# Reading a nanobody interface with restriction endonuclease subunit S

The starting design was a 122-residue nanobody set against a loop-rich face of restriction endonuclease subunit S from *Mycoplasmoides pneumoniae*, possibly a single domain of that protein.

Target: MKDICEASHGREINTKYLRENQGIYPVYSSATSNEGEMGRIKTYDFDGEYVTWTTRWSYAGSIYYRNGKFSASSNCGILKVLNKEINPKFLAYALKKEAKKFVNTTSAIPILRTQKVVEIPIDFPP

Starting nanobody: QLQLVESGGGLVQAGGSLRLSCTASGFARYMGWFRQGPGKEREFVASIDMDEGSTYYADSVKGRFTISRDNAKNTLYLQMNSLKSEDTAVYYCATFVDDDDDDDDGLVPAYWGKGTRVTVSS

Modelled complex:
Amino acid sequence: MKDICEASHGREINTKYLRENQGIYPVYSSATSNEGEMGRIKTYDFDGEYVTWTTRWSYAGSIYYRNGKFSASSNCGILKVLNKEINPKFLAYALKKEAKKFVNTTSAIPILRTQKVVEIPIDFPP
Amino acid sequence: QLQLVESGGGLVQAGGSLRLSCTASGFARYMGWFRQGPGKEREFVASIDMDEGSTYYADSVKGRFTISRDNAKNTLYLQMNSLKSEDTAVYYCATFVDDDDDDDDGLVPAYWGKGTRVTVSS
Repeated sequence: MKDICEASHGREINTKYLRENQGIYPVYSSATSNEGEMGRIKTYDFDGEYVTWTTRWSYAGSIYYRNGKFSASSNCGILKVLNKEINPKFLAYALKKEAKKFVNTTSAIPILRTQKVVEIPIDFPP
Repeated sequence: QLQLVESGGGLVQAGGSLRLSCTASGFARYMGWFRQGPGKEREFVASIDMDEGSTYYADSVKGRFTISRDNAKNTLYLQMNSLKSEDTAVYYCATFVDDDDDDDDGLVPAYWGKGTRVTVSS
């Protein structure tokens, strides 16, 4: 995973910011509905194909394919596929099968850290 | 220093309900409830992101307890339904802060209330 993806996490985006900056571009976070979308704002930090994962809370380890203009909160991680031979949709599908196993649930707030997600073993088809 | 004050504890019959409150002296983004039963260690009950509203529950209370918040009052709630004798405990409100060590789980308890007693009679 480390040699095929660049991983990062989102920035602080809270509900006050959403109310004050309403727009059309989704913000992904730890929301339990709407595939993690917490709201929509006027700007976007990302544009293109990405795989996102929920980093914290009950849905930590949830995996989504994203294609378009969006932003992410600090409860959302972002994978950019660097290897042109790897299909981002397939990566999302494969990670959905495995990511929950790597969520740390020993604390009061479940977490799947960037350092752990890039270590998940994935079998890519030829 | 952040101050946390719990209230709403009391005596209730099994099958009944109680609502606990915890008022904070200032904003804390991550908060939760712990409890300590007679002769037991303190255990996690539920946690919440006070901003986004994301939650997490211990298996023993899932489906019976609901954590919620009112940010206008800096207040955390725990609605406890279908109470069992095993729920008898002192319930503590707590905040969570980021751990300084990047290799840790990221959020650890930091400030604690003094607790409110819940007794569930059979």

Numbering runs sequentially along each chain, not by an antibody scheme. Binder Tyr30, Asp49 and Ser54 surrounded target Trp57, while binder Phe44, Tyr56, Phe96 and Leu107 covered the target's Ala108–Pro110 loop. Binder Asp51 and Glu52 supplied hydrogen bonds alongside. All structures and outcomes here came from a prediction model, not from experiments.

Each round mutated the parent, meaning the best design so far.

## CDR2 and the polar patch, with changes in CDR3

Round 1, D51N/E52H, underperformed the parent badly in silico. Binder Asp51 had hydrogen-bonded to target Thr15, and binder Glu52 to target Ser29 and Asn75. The mutant could not be placed reliably. Carboxylates may suit these hydrogen-bond donors, though neither mutation was tested alone.

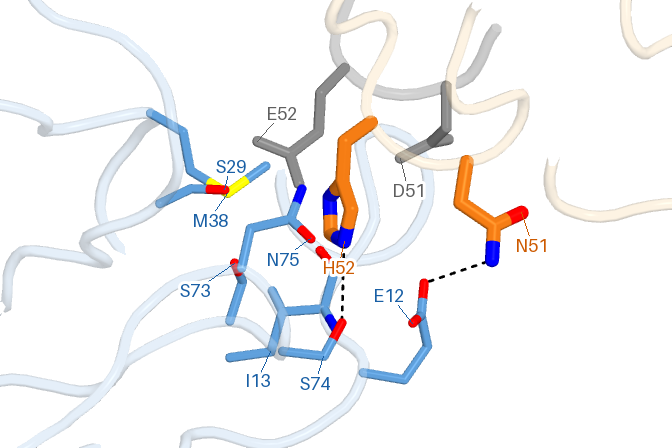
D51N/E52H near target Glu12, Ser29, Met38 and Asn75, with old side chains gray, new ones orange and target residues blue. In every panel, a dashed line is a polar contact in that particular model; the text follows the consensus of the predictions, so the two can differ.

In round 2, S54D left the predicted chance of binding about the same and was not kept. Like serine, aspartate hydrogen-bonded to target Ser30 and lay against target Trp57, so the charge apparently added little.

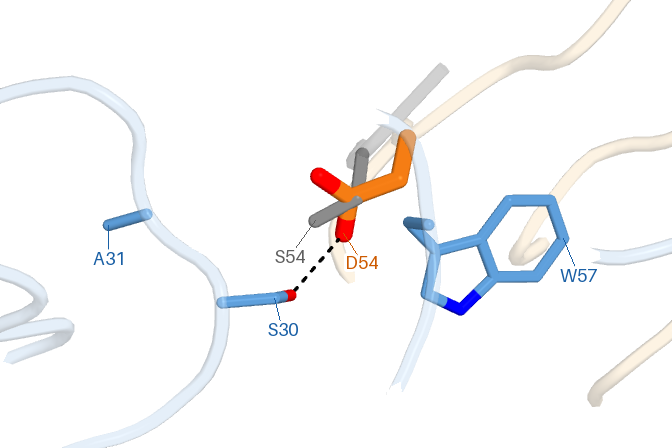
S54D beside target Ser30, Ala31 and Trp57.

Round 3 combined S47D/E52D/D105E/L107W and was expected to hurt greatly. In the parent, binder Ser47 bonded to the backbone of target Ala108, and binder Leu107 touched target Arg56 and Ile109. No dependable pose emerged, leaving added charge, shortened reach and extra bulk all as suspects.

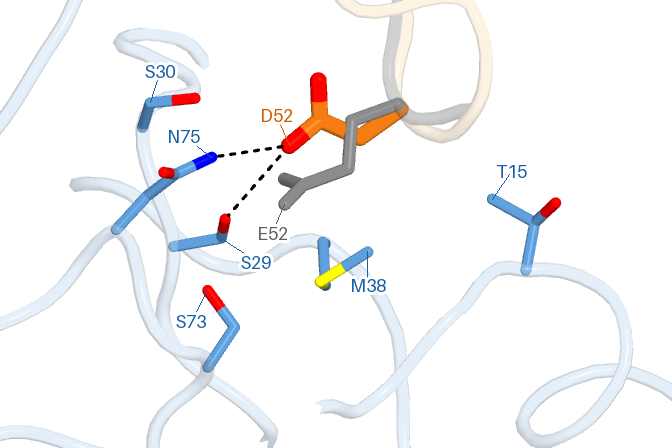
E52D near target Ser29, Met38 and Asn75.

With S54H/G106D, round 4 outperformed the parent in silico and replaced it. Binder His54 kept the hydrogen bond to target Ser30 and rested against both that residue and target Trp57. Binder Asp106, like glycine before it, only grazed target Arg113. Binder Tyr56 also gained contacts with target Trp57 and Thr105. The imidazole's broader surface is a plausible explanation, but the credit belongs to the pair.

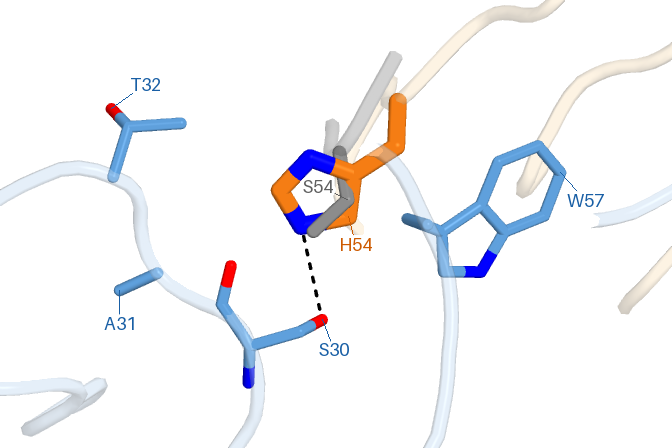
S54H beside target Ser30, Ala31, Thr32 and Trp57.

## Around target Trp57 and Ala108

Round 5's S47L/Y56H was far less likely to bind, by the model. Binder Leu47 reached target Ile109 but lacked serine's hydroxyl for the target Ala108 backbone. Binder His56 bonded to that backbone instead, giving up tyrosine's bond to target Thr105. Binder Phe96 and Leu107 each lost a packing contact, suggesting a wider disturbance.

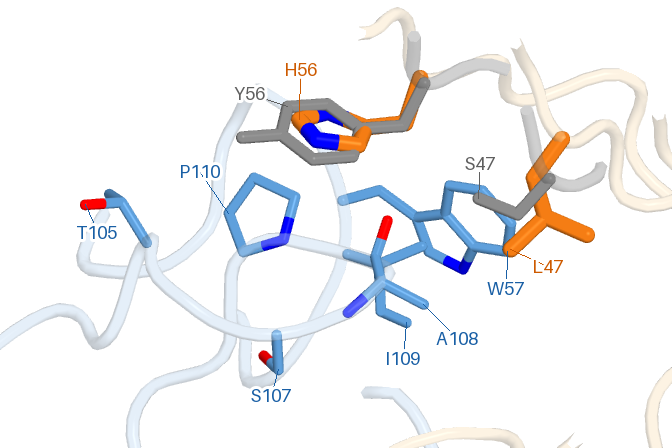
S47L/Y56H among target Trp57, Thr105, Ala108, Ile109 and Pro110.

Y30F/S47F, in round 6, underperformed by a wide margin in silico. It removed two hydroxyls: binder Tyr30's, which bonded to target Asn75 in this parent, and binder Ser47's. The ring at 47 may also have crowded the target loop, but there was no trustworthy pose to check.

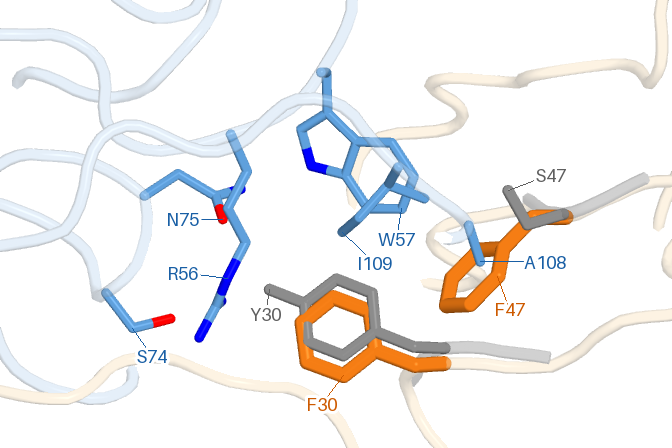
Y30F/S47F near target Trp57, Asn75 and Ala108.

Round 7 tried A28P, which was neutral in silico and was not retained. Neither alanine nor proline made lasting contact with the target.

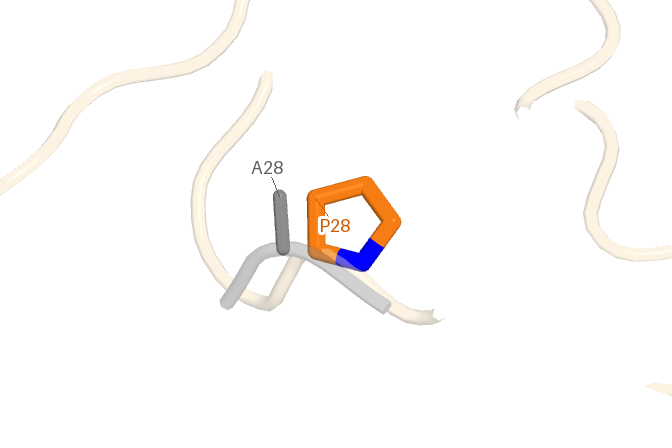
A28P, with no target residue close enough to draw.

Round 8 brought S47L/D49V/E52T/D102W, a set expected to hurt severely. Binder Asp49 had lain against target Trp57, whereas binder Asp102 hardly reached target Gln115. The model found no convincing placement, perhaps because the hydrogen-bonding side chains of binder Ser47 and Glu52 were replaced together.

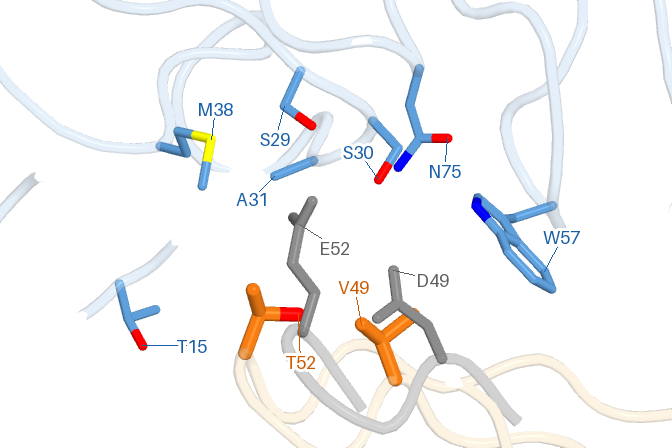
D49V/E52T near target Ser29, Met38, Trp57 and Asn75.

## CDR3 and its neighbors

L107V alone made the round 9 design more likely to bind, by the model, and it became the parent. Binder Val107 kept contact with target Ile109, traded target Arg56 for Ile111, and made a backbone hydrogen bond to target Ser107. Binder Asp99 gained another, to target Arg113. The shorter hydrophobic side chain probably let CDR3 settle closer.

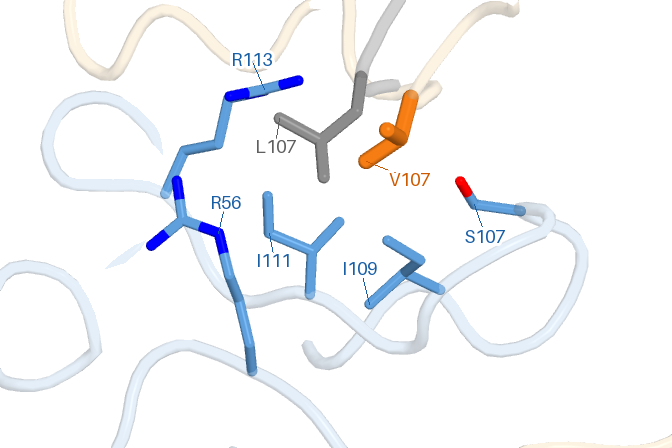
L107V among target Arg56, Ser107, Ile109, Ile111 and Arg113.

Round 10, H54F/Y56Q/D105N/D106F, came out about level in silico, so the parent stayed. Binder Phe54 lost the hydrogen bond to target Ser30 but added contact with target Ala31. Binder Gln56 let go of target Ala108 and Thr105, and binder Phe106 lost the bond to target Asn104. Meanwhile, binder Asn105 reached the backbones of target Phe102 and Arg113. Gains and losses may have cancelled.

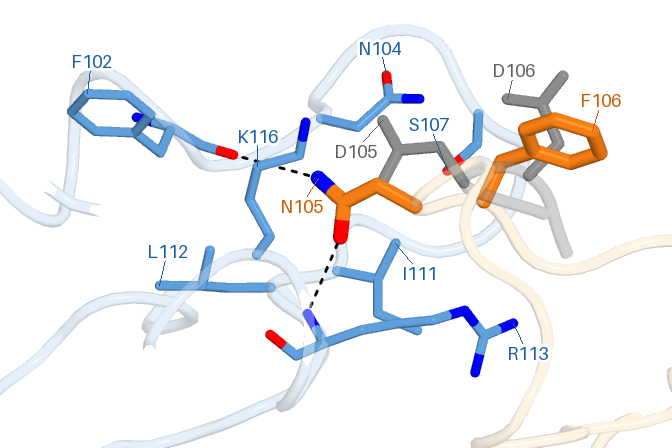
D105N/D106F near target Phe102, Asn104, Arg113 and Lys116.

In round 11, A28P/R29Q/F96L/V97P was expected to help, and all four mutations were carried forward. Binder Gln29 gave up arginine's salt bridge to target Glu12, while binder Leu96 covered target Ala108 and Ile109 as phenylalanine had. Binder Pro97 merely brushed target Arg56, and binder Pro28 had no steady partner. These contacts do not explain the gain, although the prolines might have stiffened the loops.

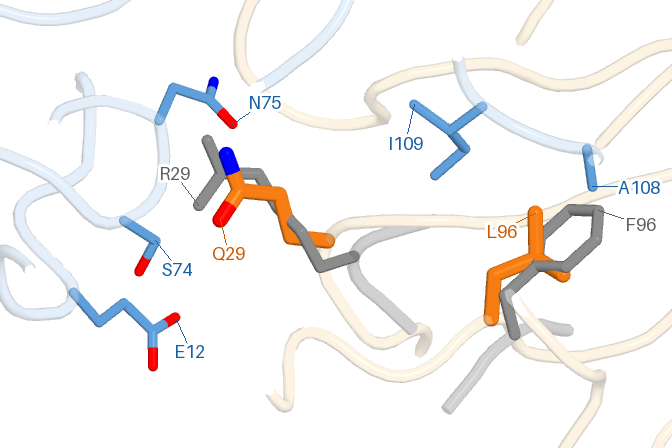
R29Q/F96L near target Glu12, Ser74, Asn75, Ala108 and Ile109.

## CDR2 and the strand leading into it

Round 12's single mutation, S47I, left the design far less likely to bind, by the model. Isoleucine added contact with target Ile109 but lost the bond to the target Ala108 backbone. Farther away, binder Asp51 lost its bonds to target Thr15 and sat near the like-charged target Glu12. Extra bulk at 47 seems to have shifted the interface.

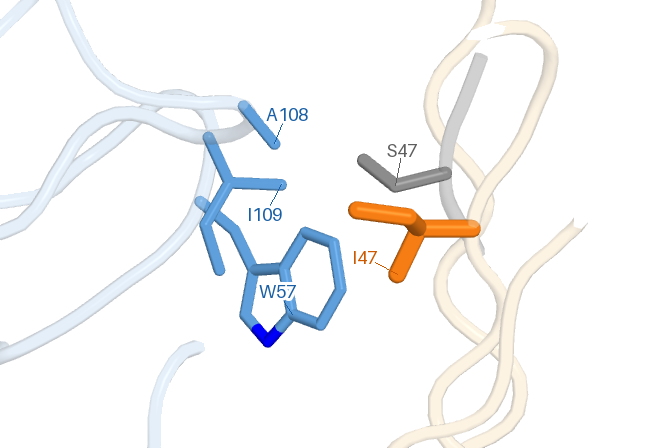
S47I beside target Trp57, Ala108 and Ile109.

S47N/H54N/D100I/D103R heavily underperformed in silico in round 13. Binder Asn47 preserved the bond to target Ala108, so that bond alone was not enough. Binder Asn54 stopped packing against target Ser30, and binder Ile100 forfeited a salt bridge to target Arg56. Binder Arg103 switched its backbone bond from target Gln115 to Arg113. The blame cannot be pinned on one mutation.

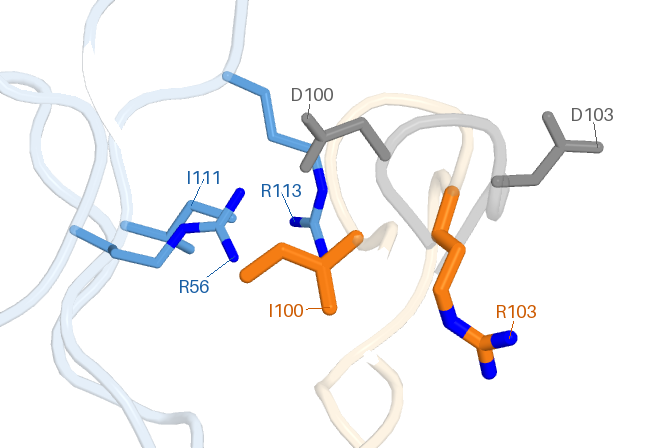
D100I/D103R near target Arg56, Ile111 and Arg113, with the old binder laid onto the new pose.

Round 14 paired E52D/H54D, which was expected to hurt considerably. One methylene shorter, binder Asp52 lost the bonds to target Ser29 and Asn75 and the contact with target Met38. This suggests that reach mattered there, beyond charge. Binder Asp54 also gave up histidine's packing against target Ser30, which may have contributed.

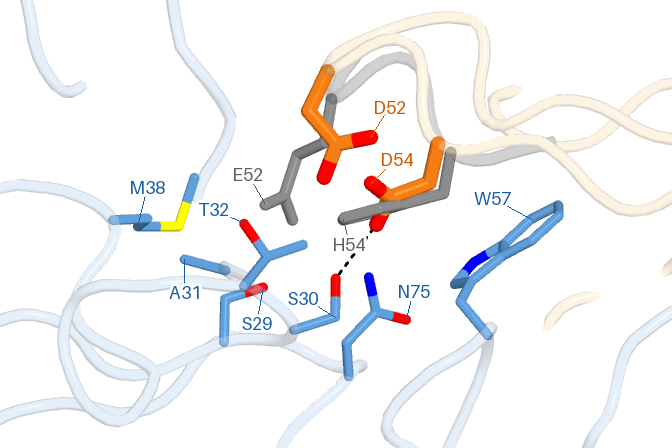
E52D/H54D among target Ser29, Ser30, Met38, Trp57 and Asn75.

## CDR1 and target Asn75

The round 15 design, Y30F/D106F, was less likely to bind, by the model. Binder Phe30 retained tyrosine's packing but could not hydrogen-bond to target Asn75. Binder Phe106 exchanged bonds to target Asn104 and Arg113 for contact with target Ser107. Nonpolar contact apparently did not repay the polar losses.

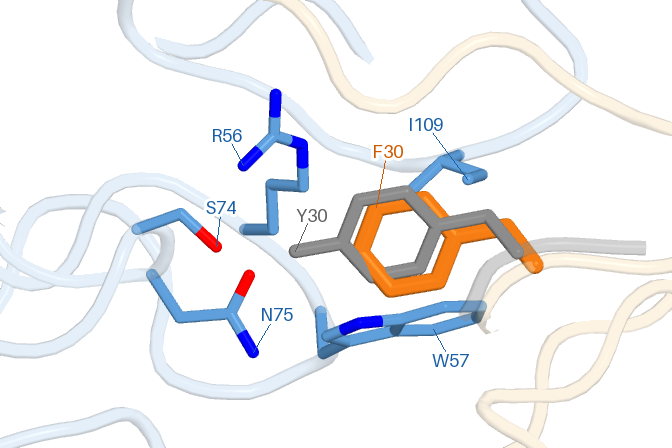
Y30F beside target Arg56, Trp57, Asn75 and Ile109.

Round 16 tested Y30I/E52Y, which underperformed the parent in silico. Binder Ile30 lost touch with target Arg56 and Asn75. Binder Tyr52 stayed against target Met38 and found the backbone of target Ile13, but dropped the bonds to target Ser29 and Asn75. Binder Asp49 also released target Asn75, so the collapse of that network was a likely cost.

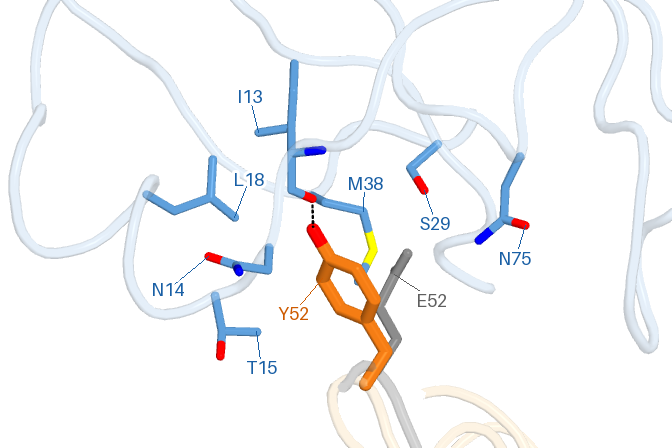
E52Y near target Ile13, Asn14, Thr15, Met38 and Asn75.

## The whole interface

The best design came from round 11 and carried A28P/R29Q/S54H/F96L/V97P/G106D/L107V. It far outperformed the start in silico, and its interface was predicted with confidence.

Final nanobody: QLQLVESGGGLVQAGGSLRLSCTASGFPQYMGWFRQGPGKEREFVASIDMDEGHTYYADSVKGRFTISRDNAKNTLYLQMNSLKSEDTAVYYCATLPDDDDDDDDDVVPAYWGKGTRVTVSS

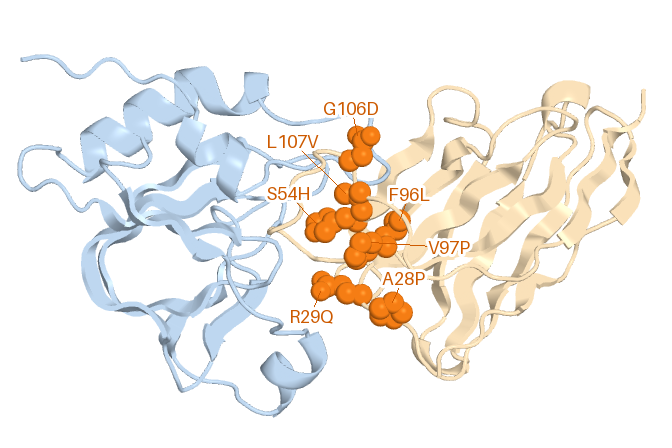
The final complex, with the target pale blue, the binder pale orange and side chains that differ from the start as orange spheres.

The predictions favor a binder that encloses target Trp57 while satisfying the polar groups nearby. Binder Tyr30, Asp49 and the long Glu52 shared target Asn75, and binder Asp51 held target Thr15. Rings that can also hydrogen-bond appear to suit binder positions 54 and 56, though that evidence came from combined mutations.

Along the target's Ser107–Ile111 loop, single mutations gave the clearest preferences: a small serine at binder position 47, and valine over leucine at 107. Binder Phe44 and Leu96 added hydrophobic cover, while the acidic CDR3 paired its Asp100 with target Arg56 and made backbone bonds to target Arg113.

The predictions argue against enlarging binder Ser47 and, less directly, against shortening binder Glu52 or removing the hydroxyl of binder Tyr30.